# Tuning an antibody against GpW

The target is the GpW protein from Betaproteobacteria.

Target sequence: MSAACTANQLQQARARLQAYLAAEVRILESQEYVIGNGGTARRNRRADLESVQAGIKEVRAEIQRLESLAEPRVAYIRPY

Starting antibody Fv, with heavy (H:) and light (L:) chains each numbered sequentially: VH: DVQLQESGPSLVKPSQTLSLTCSVTGDSITRNIWSWIRKFPGNRLEYMGYVNYKGNTGYNPSLKSRISITRDTSKNQYYLDLNSVTTEDTATYYCANYRLRYWGQGTLVTVSA VL: DIVLTQSPATLSVTPGNSVSLSCRASQSVGKFLHWYQQKSHESPRLLIKYRYYLNSGIPSRFSGSGSGTDFTLSINSVETEDFGMYFCQQSRKNPYTFGGGTKLEIK

Co-folded model of the target and the binder:
Amino acid sequence: MSAACTANQLQQARARLQAYLAAEVRILESQEYVIGNGGTARRNRRADLESVQAGIKEVRAEIQRLESLAEPRVAYIRPY
Amino acid sequence: DVQLQESGPSLVKPSQTLSLTCSVTGDSITRNIWSWIRKFPGNRLEYMGYVNYKGNTGYNPSLKSRISITRDTSKNQYYLDLNSVTTEDTATYYCANYRLRYWGQGTLVTVSA
Amino acid sequence: DIVLTQSPATLSVTPGNSVSLSCRASQSVGKFLHWYQQKSHESPRLLIKYRYYLNSGIPSRFSGSGSGTDFTLSINSVETEDFGMYFCQQSRKNPYTFGGGTKLEIK
């Protein structure tokens, strides 16, 4: 795999990670908002959250794999 | 940009009603859920309750017979009324948004005979 | 009510060293655990939301971990402006509740 191909895959994986992290916060915020509005909750939001969290794990593992293939100077950017 | 400011008396006698106002600037109170929190001597924090964007309220069960939270959308203010106070209600009172990101500076209310 | 128990009550640290503060919930709060700092004569300041997420403007030396009932706030290389009270807060169930706090003081 070429260095340019690995760098492109890292950029795509990091973008996906940011999208998943933003989605997780949004789902958690919406669950709090429903509680404050007197208890109407979307019953399937738990499945959405579990799916997003699984995606986060998969993308972090992919980033770590791609970083191990790249030069040592390629920094791993943590979401927090 | 959102700012909250508490106002009201700093001294209240036992058995009276403690009444506080929170003035909100930088956002309309109809677009958020707004809270009251208090901090007792000794650093214990207690969430008192909220009023939501429809005007519905939720109260801490420990206070529900004594607490009322209301709002005036034309003044962009919301209010705390706590009835039948005792010296145990002496605390610093804060207004804040629902996610507790924006807090007022706090106002100390002493309940003393 | 969900009880949040923070330990230790007081933590003395030399600037430059790292610390961890504990918060334990009496029942699972899932991901709905937040951390606040309060300095003398100031209002509480949100540090970390939903266990992990730094609030805007919070230095990266702060981090959070844990899930369910056991949570940790970590401060890497404590600075003098970090001393004060630290509280955990849950938003899983009404009423929201706070921990009793940990006082971080400079040794």

All structures and shifts in binding described here are computed, not measured.

## 1. H:Tyr98Gly

H:Tyr98, in CDR-H3, rests against target Gly36 and hydrogen-bonds to its backbone. What happens without the side chain?

Result: Predicted affinity is about the same, so the starting antibody remains the working design. Glycine makes no steady contact, and H:Tyr50 and H:Tyr53 lose some packing. These contacts apparently contribute little at this stage.

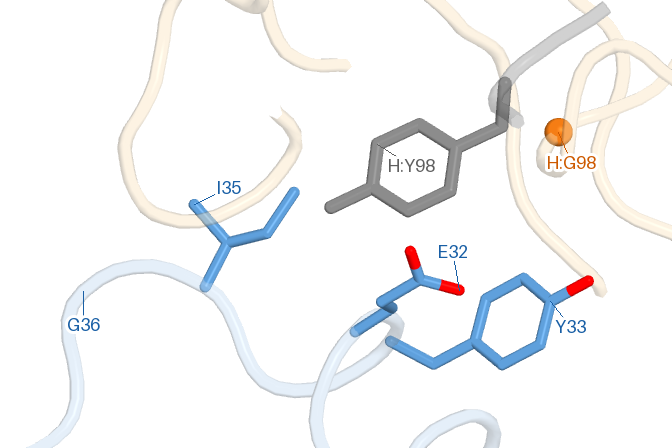
H:Tyr98Gly near target Tyr33 and Gly36, with the old side chain gray, the new one orange and target residues blue. The close-ups each come from a single predicted structure, whose polar contacts are dashed; some don't hold up in repeat predictions, and the text doesn't count them.

## 2. H:Arg99Leu

H:Arg99, also in CDR-H3, forms a salt bridge with target Glu32, lies against Glu29 and hydrogen-bonds to its backbone. How does an uncharged leucine compare?

Result: Predicted affinity is higher, and this becomes the working design. Leucine packs against target Glu29, Glu32 and Tyr33. H:Tyr98 now reaches target Tyr33, and L:Tyr96 hydrogen-bonds to Glu32. Better packing and a new partner for the carboxylate probably outweigh the salt bridge.

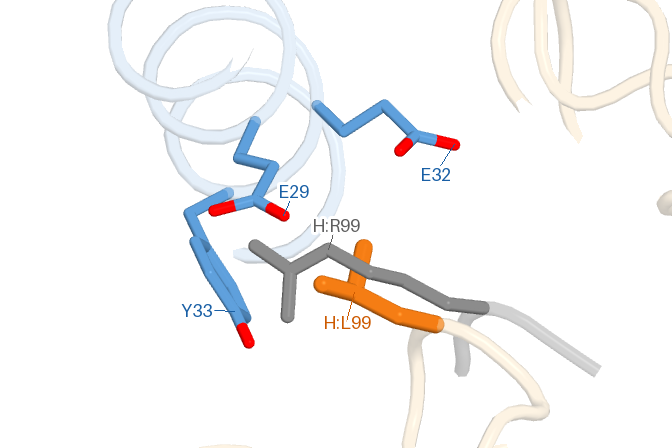
H:Arg99Leu with target Glu29, Glu32 and Tyr33.

## 3. L:Tyr50Phe

In CDR-L2, L:Tyr50 lies across target Val25, Leu28, Glu29 and Glu32, hydrogen-bonding to Glu32. Does its hydroxyl matter?

Result: The change lowers predicted affinity and is dropped. No reliable binding arrangement emerges, but since only the hydroxyl is removed, its bond to Glu32 is probably important.

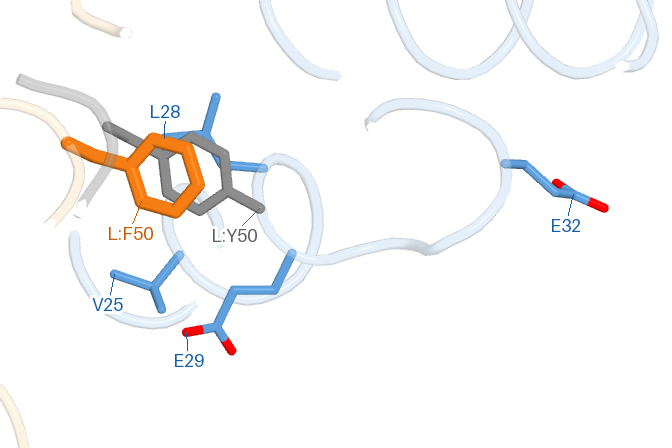
L:Tyr50Phe with target Val25, Leu28, Glu29 and Glu32.

## 4. H:Tyr98Phe + L:Tyr53His

H:Tyr98 now touches target Glu32, Tyr33 and Gly36. L:Tyr53, in CDR-L2, covers target Leu21, Glu24 and Val25 and hydrogen-bonds to Glu24. What do two different rings do?

Result: Together they give higher predicted affinity, and both enter the working design. Each keeps its predecessor's contacts, while L:Tyr52 gains a hydrogen bond to target Glu24. That bond may help, but neither change can be credited alone.

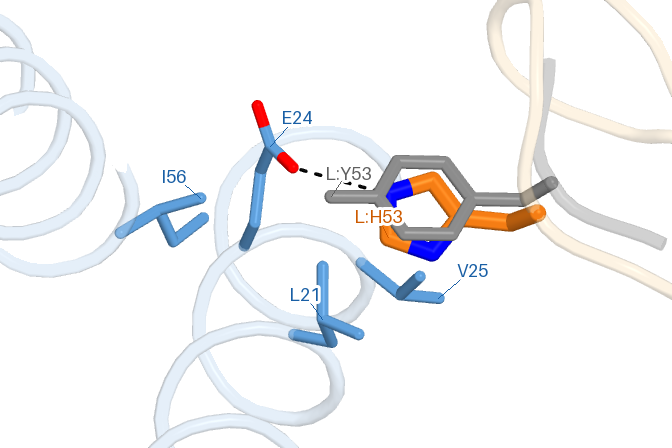
L:Tyr53His with target Leu21, Glu24 and Val25.

## 5. L:His34Val

L:His34, in CDR-L1, initially hydrogen-bonded to target Glu32 but now only grazes it. Can valine take its place?

Result: Predicted affinity is far lower, and histidine stays. The complex cannot be modelled with confidence. So faint a contact does not explain the loss; histidine may support the polar surroundings of Glu32 or the neighboring loops.

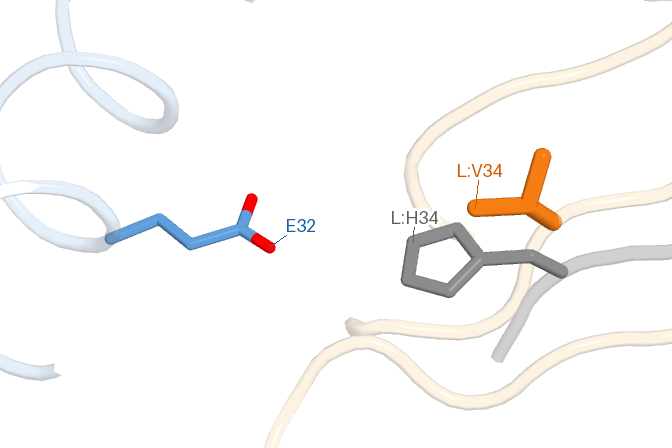
L:His34Val beside target Glu32.

## 6. H:Tyr53Glu

H:Tyr53, in CDR-H2, leans on target Asn37 and hydrogen-bonds to it through the antibody backbone. How does an acidic side chain fare?

Result: There is little difference in predicted affinity, and the working design stands. Glutamate hardly reaches Asn37, suggesting that this contact is dispensable.

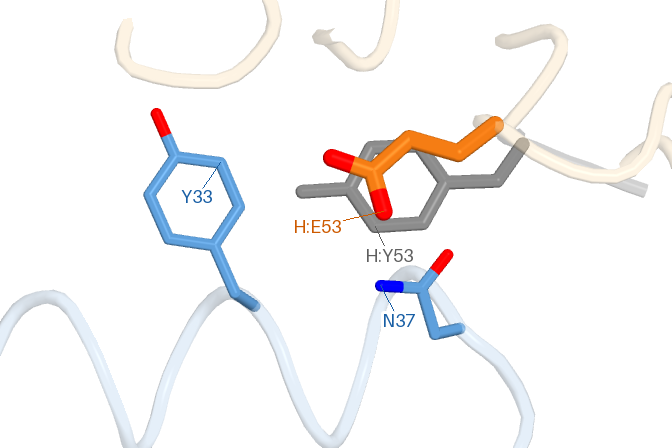
H:Tyr53Glu near target Tyr33 and Asn37.

## 7. L:Ser91Tyr

L:Ser91, in CDR-L3, hydrogen-bonds to target Glu32. Can a hydroxyl on a larger side chain do the same job?

Result: Tyrosine brings much lower predicted affinity and is set aside. The antibody's placement becomes uncertain. The ring probably crowds a space where serine holds its hydroxyl at a suitable distance from Glu32.

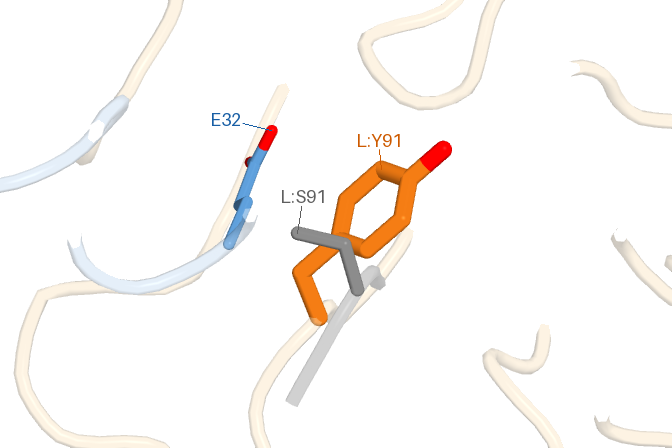
L:Ser91Tyr beside target Glu32.

## 8. L:His53Ile

L:His53 packs against target Leu21, Glu24 and Val25 and hydrogen-bonds to Glu24. How does a branched hydrocarbon suit this mixed patch?

Result: Predicted affinity is much lower, so histidine is retained. No dependable model of the complex results. Isoleucine lacks both the flat ring and the hydrogen-bonding group that tyrosine and histidine share, and either could matter.

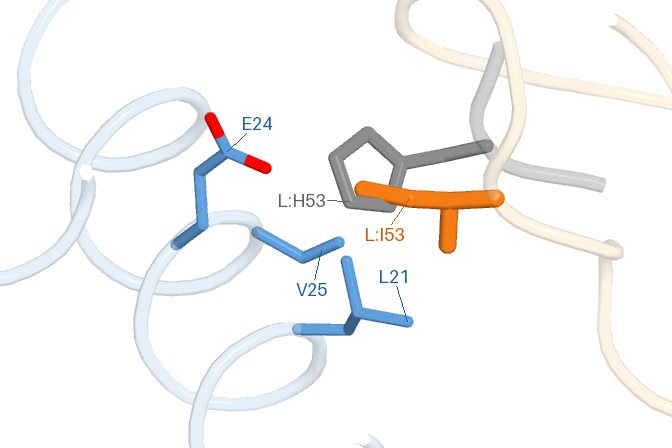
L:His53Ile with target Leu21, Glu24 and Val25.

## 9. H:Ile33Leu

H:Ile33, in CDR-H1, sits against target Tyr33 and Gly36. Does moving the side chain's branch make a difference?

Result: Predicted affinity is essentially unchanged, and isoleucine stays. Leucine touches the same residues, so similar size and hydrophobicity seem sufficient.

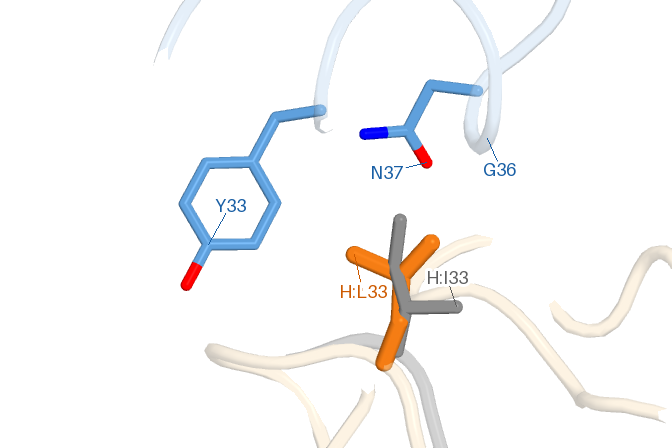
H:Ile33Leu with target Tyr33, Gly36 and Asn37.

## 10. L:His53Met

L:His53 still covers target Leu21 and Val25 while bonding to Glu24. What about flexible, unbranched methionine?

Result: With far lower predicted affinity, methionine is not adopted. The binding geometry is again unresolved. Isoleucine's branching is thus unlikely to be the whole problem: the site seems to favor a ring that can donate a hydrogen bond.

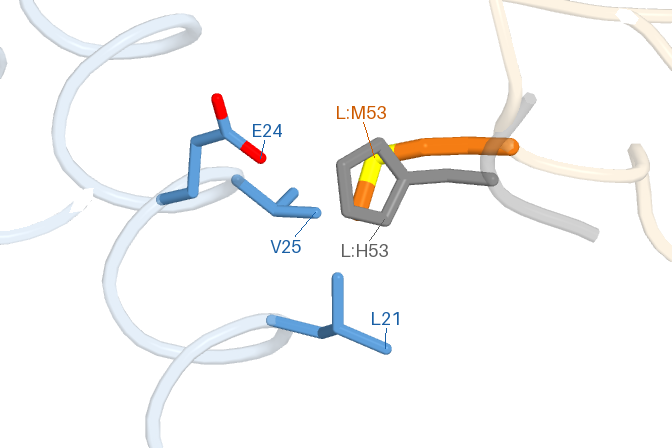
L:His53Met with target Leu21, Glu24 and Val25.

## 11. H:Ile33Arg

H:Ile33 makes nonpolar contact with target Tyr33 and Gly36. How does a long, charged side chain compare?

Result: Predicted affinity is lower, and the working design is kept. Arginine touches only Gly36. Although H:Tyr53 picks up target Tyr33, H:Asn32 loses its hydrogen bond to that residue, H:Asn52 its bond to the Gly36 backbone, and H:Phe98 its packing on Gly36. Arginine appears to unsettle its neighbors.

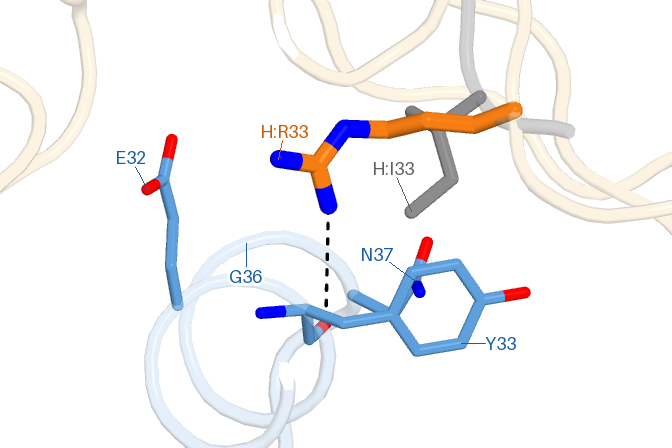
H:Ile33Arg near target Glu32, Tyr33, Gly36 and Asn37.

## 12. H:Ile33Tyr

What if an aromatic ring replaces H:Ile33 against target Tyr33 and Gly36?

Result: This design has much lower predicted affinity and is discarded. The new ring packs against target Tyr33 and hydrogen-bonds to its backbone, but leaves Gly36. H:Asn52 loses its bonds to target Gly36 and Asn37, and H:Tyr53 comes off Asn37. The added bulk probably displaces CDR-H2, costing more than the new bond provides.

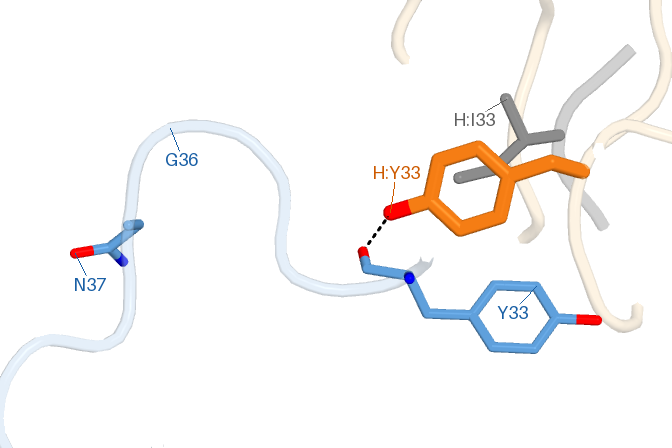
H:Ile33Tyr with target Tyr33, Gly36 and Asn37.

## 13. H:Leu99Phe

H:Leu99 nestles against target Glu29, Glu32 and Tyr33. What does a larger hydrophobic group do here?

Result: Leucine stays, as predicted affinity is lower with phenylalanine. The ring touches the same residues, but L:Phe32 and L:Tyr50 stop packing against target Glu32, and L:Tyr50 loses a hydrogen bond to the Glu29 backbone. The ring may wedge the light chain away.

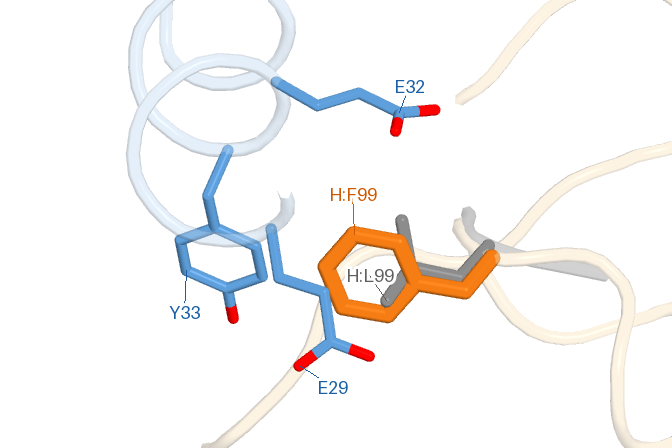
H:Leu99Phe with target Glu29, Glu32 and Tyr33.

## 14. L:Lys31Leu

L:Lys31, in CDR-L1, lies against target Leu28. How does leucine compare with this charged side chain?

Result: Predicted affinity is higher, making this the working design. Leucine keeps the Leu28 contact, and L:Tyr52 gains packing against target Leu21. A nonpolar side chain probably suits this hydrophobic surface better than a lysine with no salt bridge to the target.

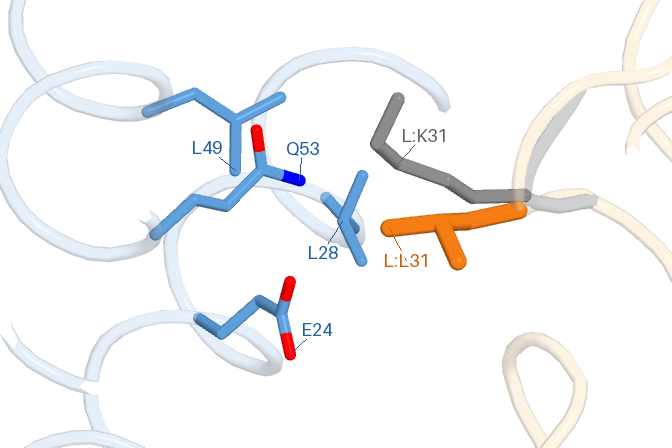
L:Lys31Leu near target Glu24, Leu28 and Gln53.

## 15. L:Tyr50Phe

L:Tyr50 still spans target Val25, Leu28, Glu29 and Glu32 and hydrogen-bonds to Glu32. How does removing its hydroxyl play out in the present working design?

Result: Predicted affinity is far lower, and tyrosine stays. Phenylalanine touches Leu28, Glu29 and Glu32 but loses Val25 and the hydrogen bond. L:Tyr96 also loses its bond to Glu32, suggesting that the hydroxyl helps organize the contacts around that carboxylate.

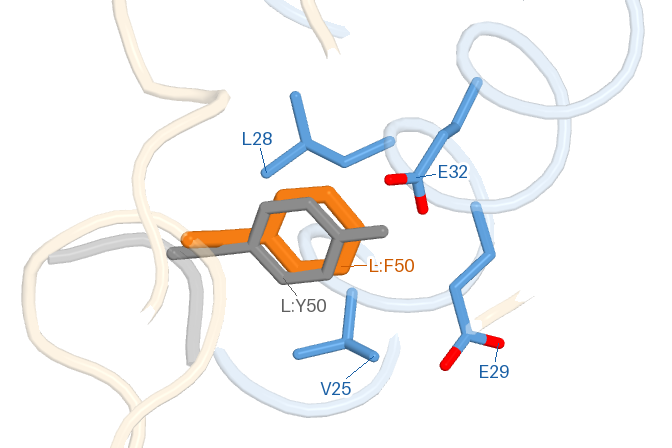
L:Tyr50Phe with target Val25, Leu28, Glu29 and Glu32.

## 16. L:Tyr50Leu + L:Asn94Leu

L:Tyr50 has its broad contact with the target helix and its bond to Glu32, while L:Asn94, in CDR-L3, just brushes target Ile35. What follows when both become leucine?

Result: The pair gives much lower predicted affinity, and neither change is kept. No trustworthy placement is found. Given the phenylalanine results, losing L:Tyr50 is the likelier cause, though L:Asn94Leu is not tested alone.

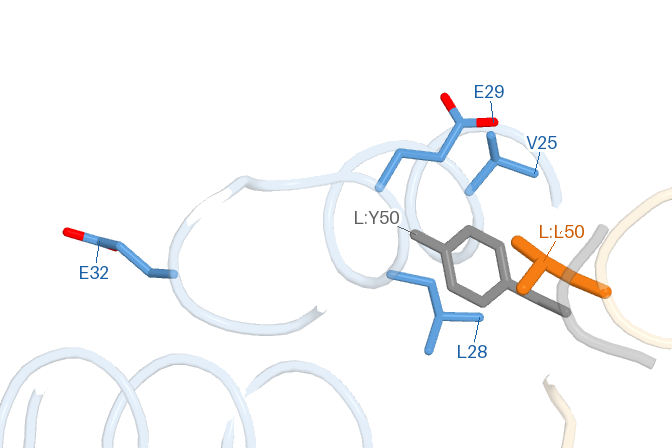
L:Tyr50Leu with target Val25, Leu28, Glu29 and Glu32.

## What this target wants

Design 14 is the best overall, carrying H:Tyr98Phe + H:Arg99Leu + L:Lys31Leu + L:Tyr53His. Its interface is confidently modelled, and its predicted affinity is far higher than at the start.

Final sequence: VH: DVQLQESGPSLVKPSQTLSLTCSVTGDSITRNIWSWIRKFPGNRLEYMGYVNYKGNTGYNPSLKSRISITRDTSKNQYYLDLNSVTTEDTATYYCANFLLRYWGQGTLVTVSA VL: DIVLTQSPATLSVTPGNSVSLSCRASQSVGLFLHWYQQKSHESPRLLIKYRYHLNSGIPSRFSGSGSGTDFTLSINSVETEDFGMYFCQQSRKNPYTFGGGTKLEIK

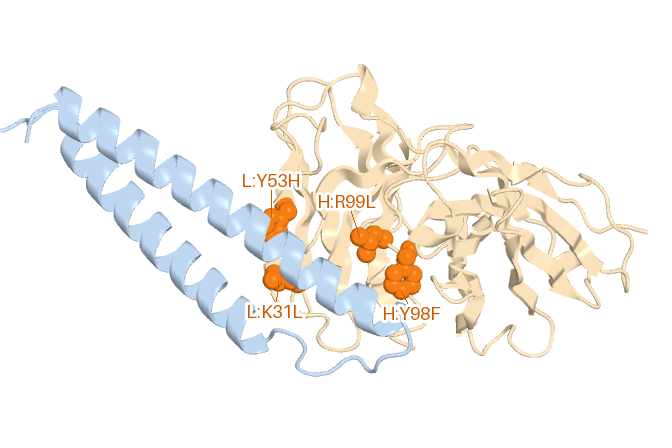
The final complex, with the target pale blue, the antibody pale orange and side chains that differ from the start as orange spheres.

The predictions favor neutral hydrogen-bond donors around target Glu32: L:Tyr50, a small L:Ser91 and L:Tyr96, with L:His34 kept nearby. At L:53 they favor a hydrogen-bonding ring that covers target Leu21 and Val25 while engaging Glu24.

Elsewhere, they favor medium-sized hydrophobic side chains: leucine at L:31 against target Leu28, leucine at H:99 against target Glu29, Glu32 and Tyr33, and isoleucine or leucine at H:33 against target Tyr33 and Gly36. H:53 appears more tolerant, as did H:98 in the starting antibody.

They disfavor removing the polar groups at L:34, L:50 and L:53, placing arginine at H:33 or H:99, and forcing rings into H:33, H:99 or L:91.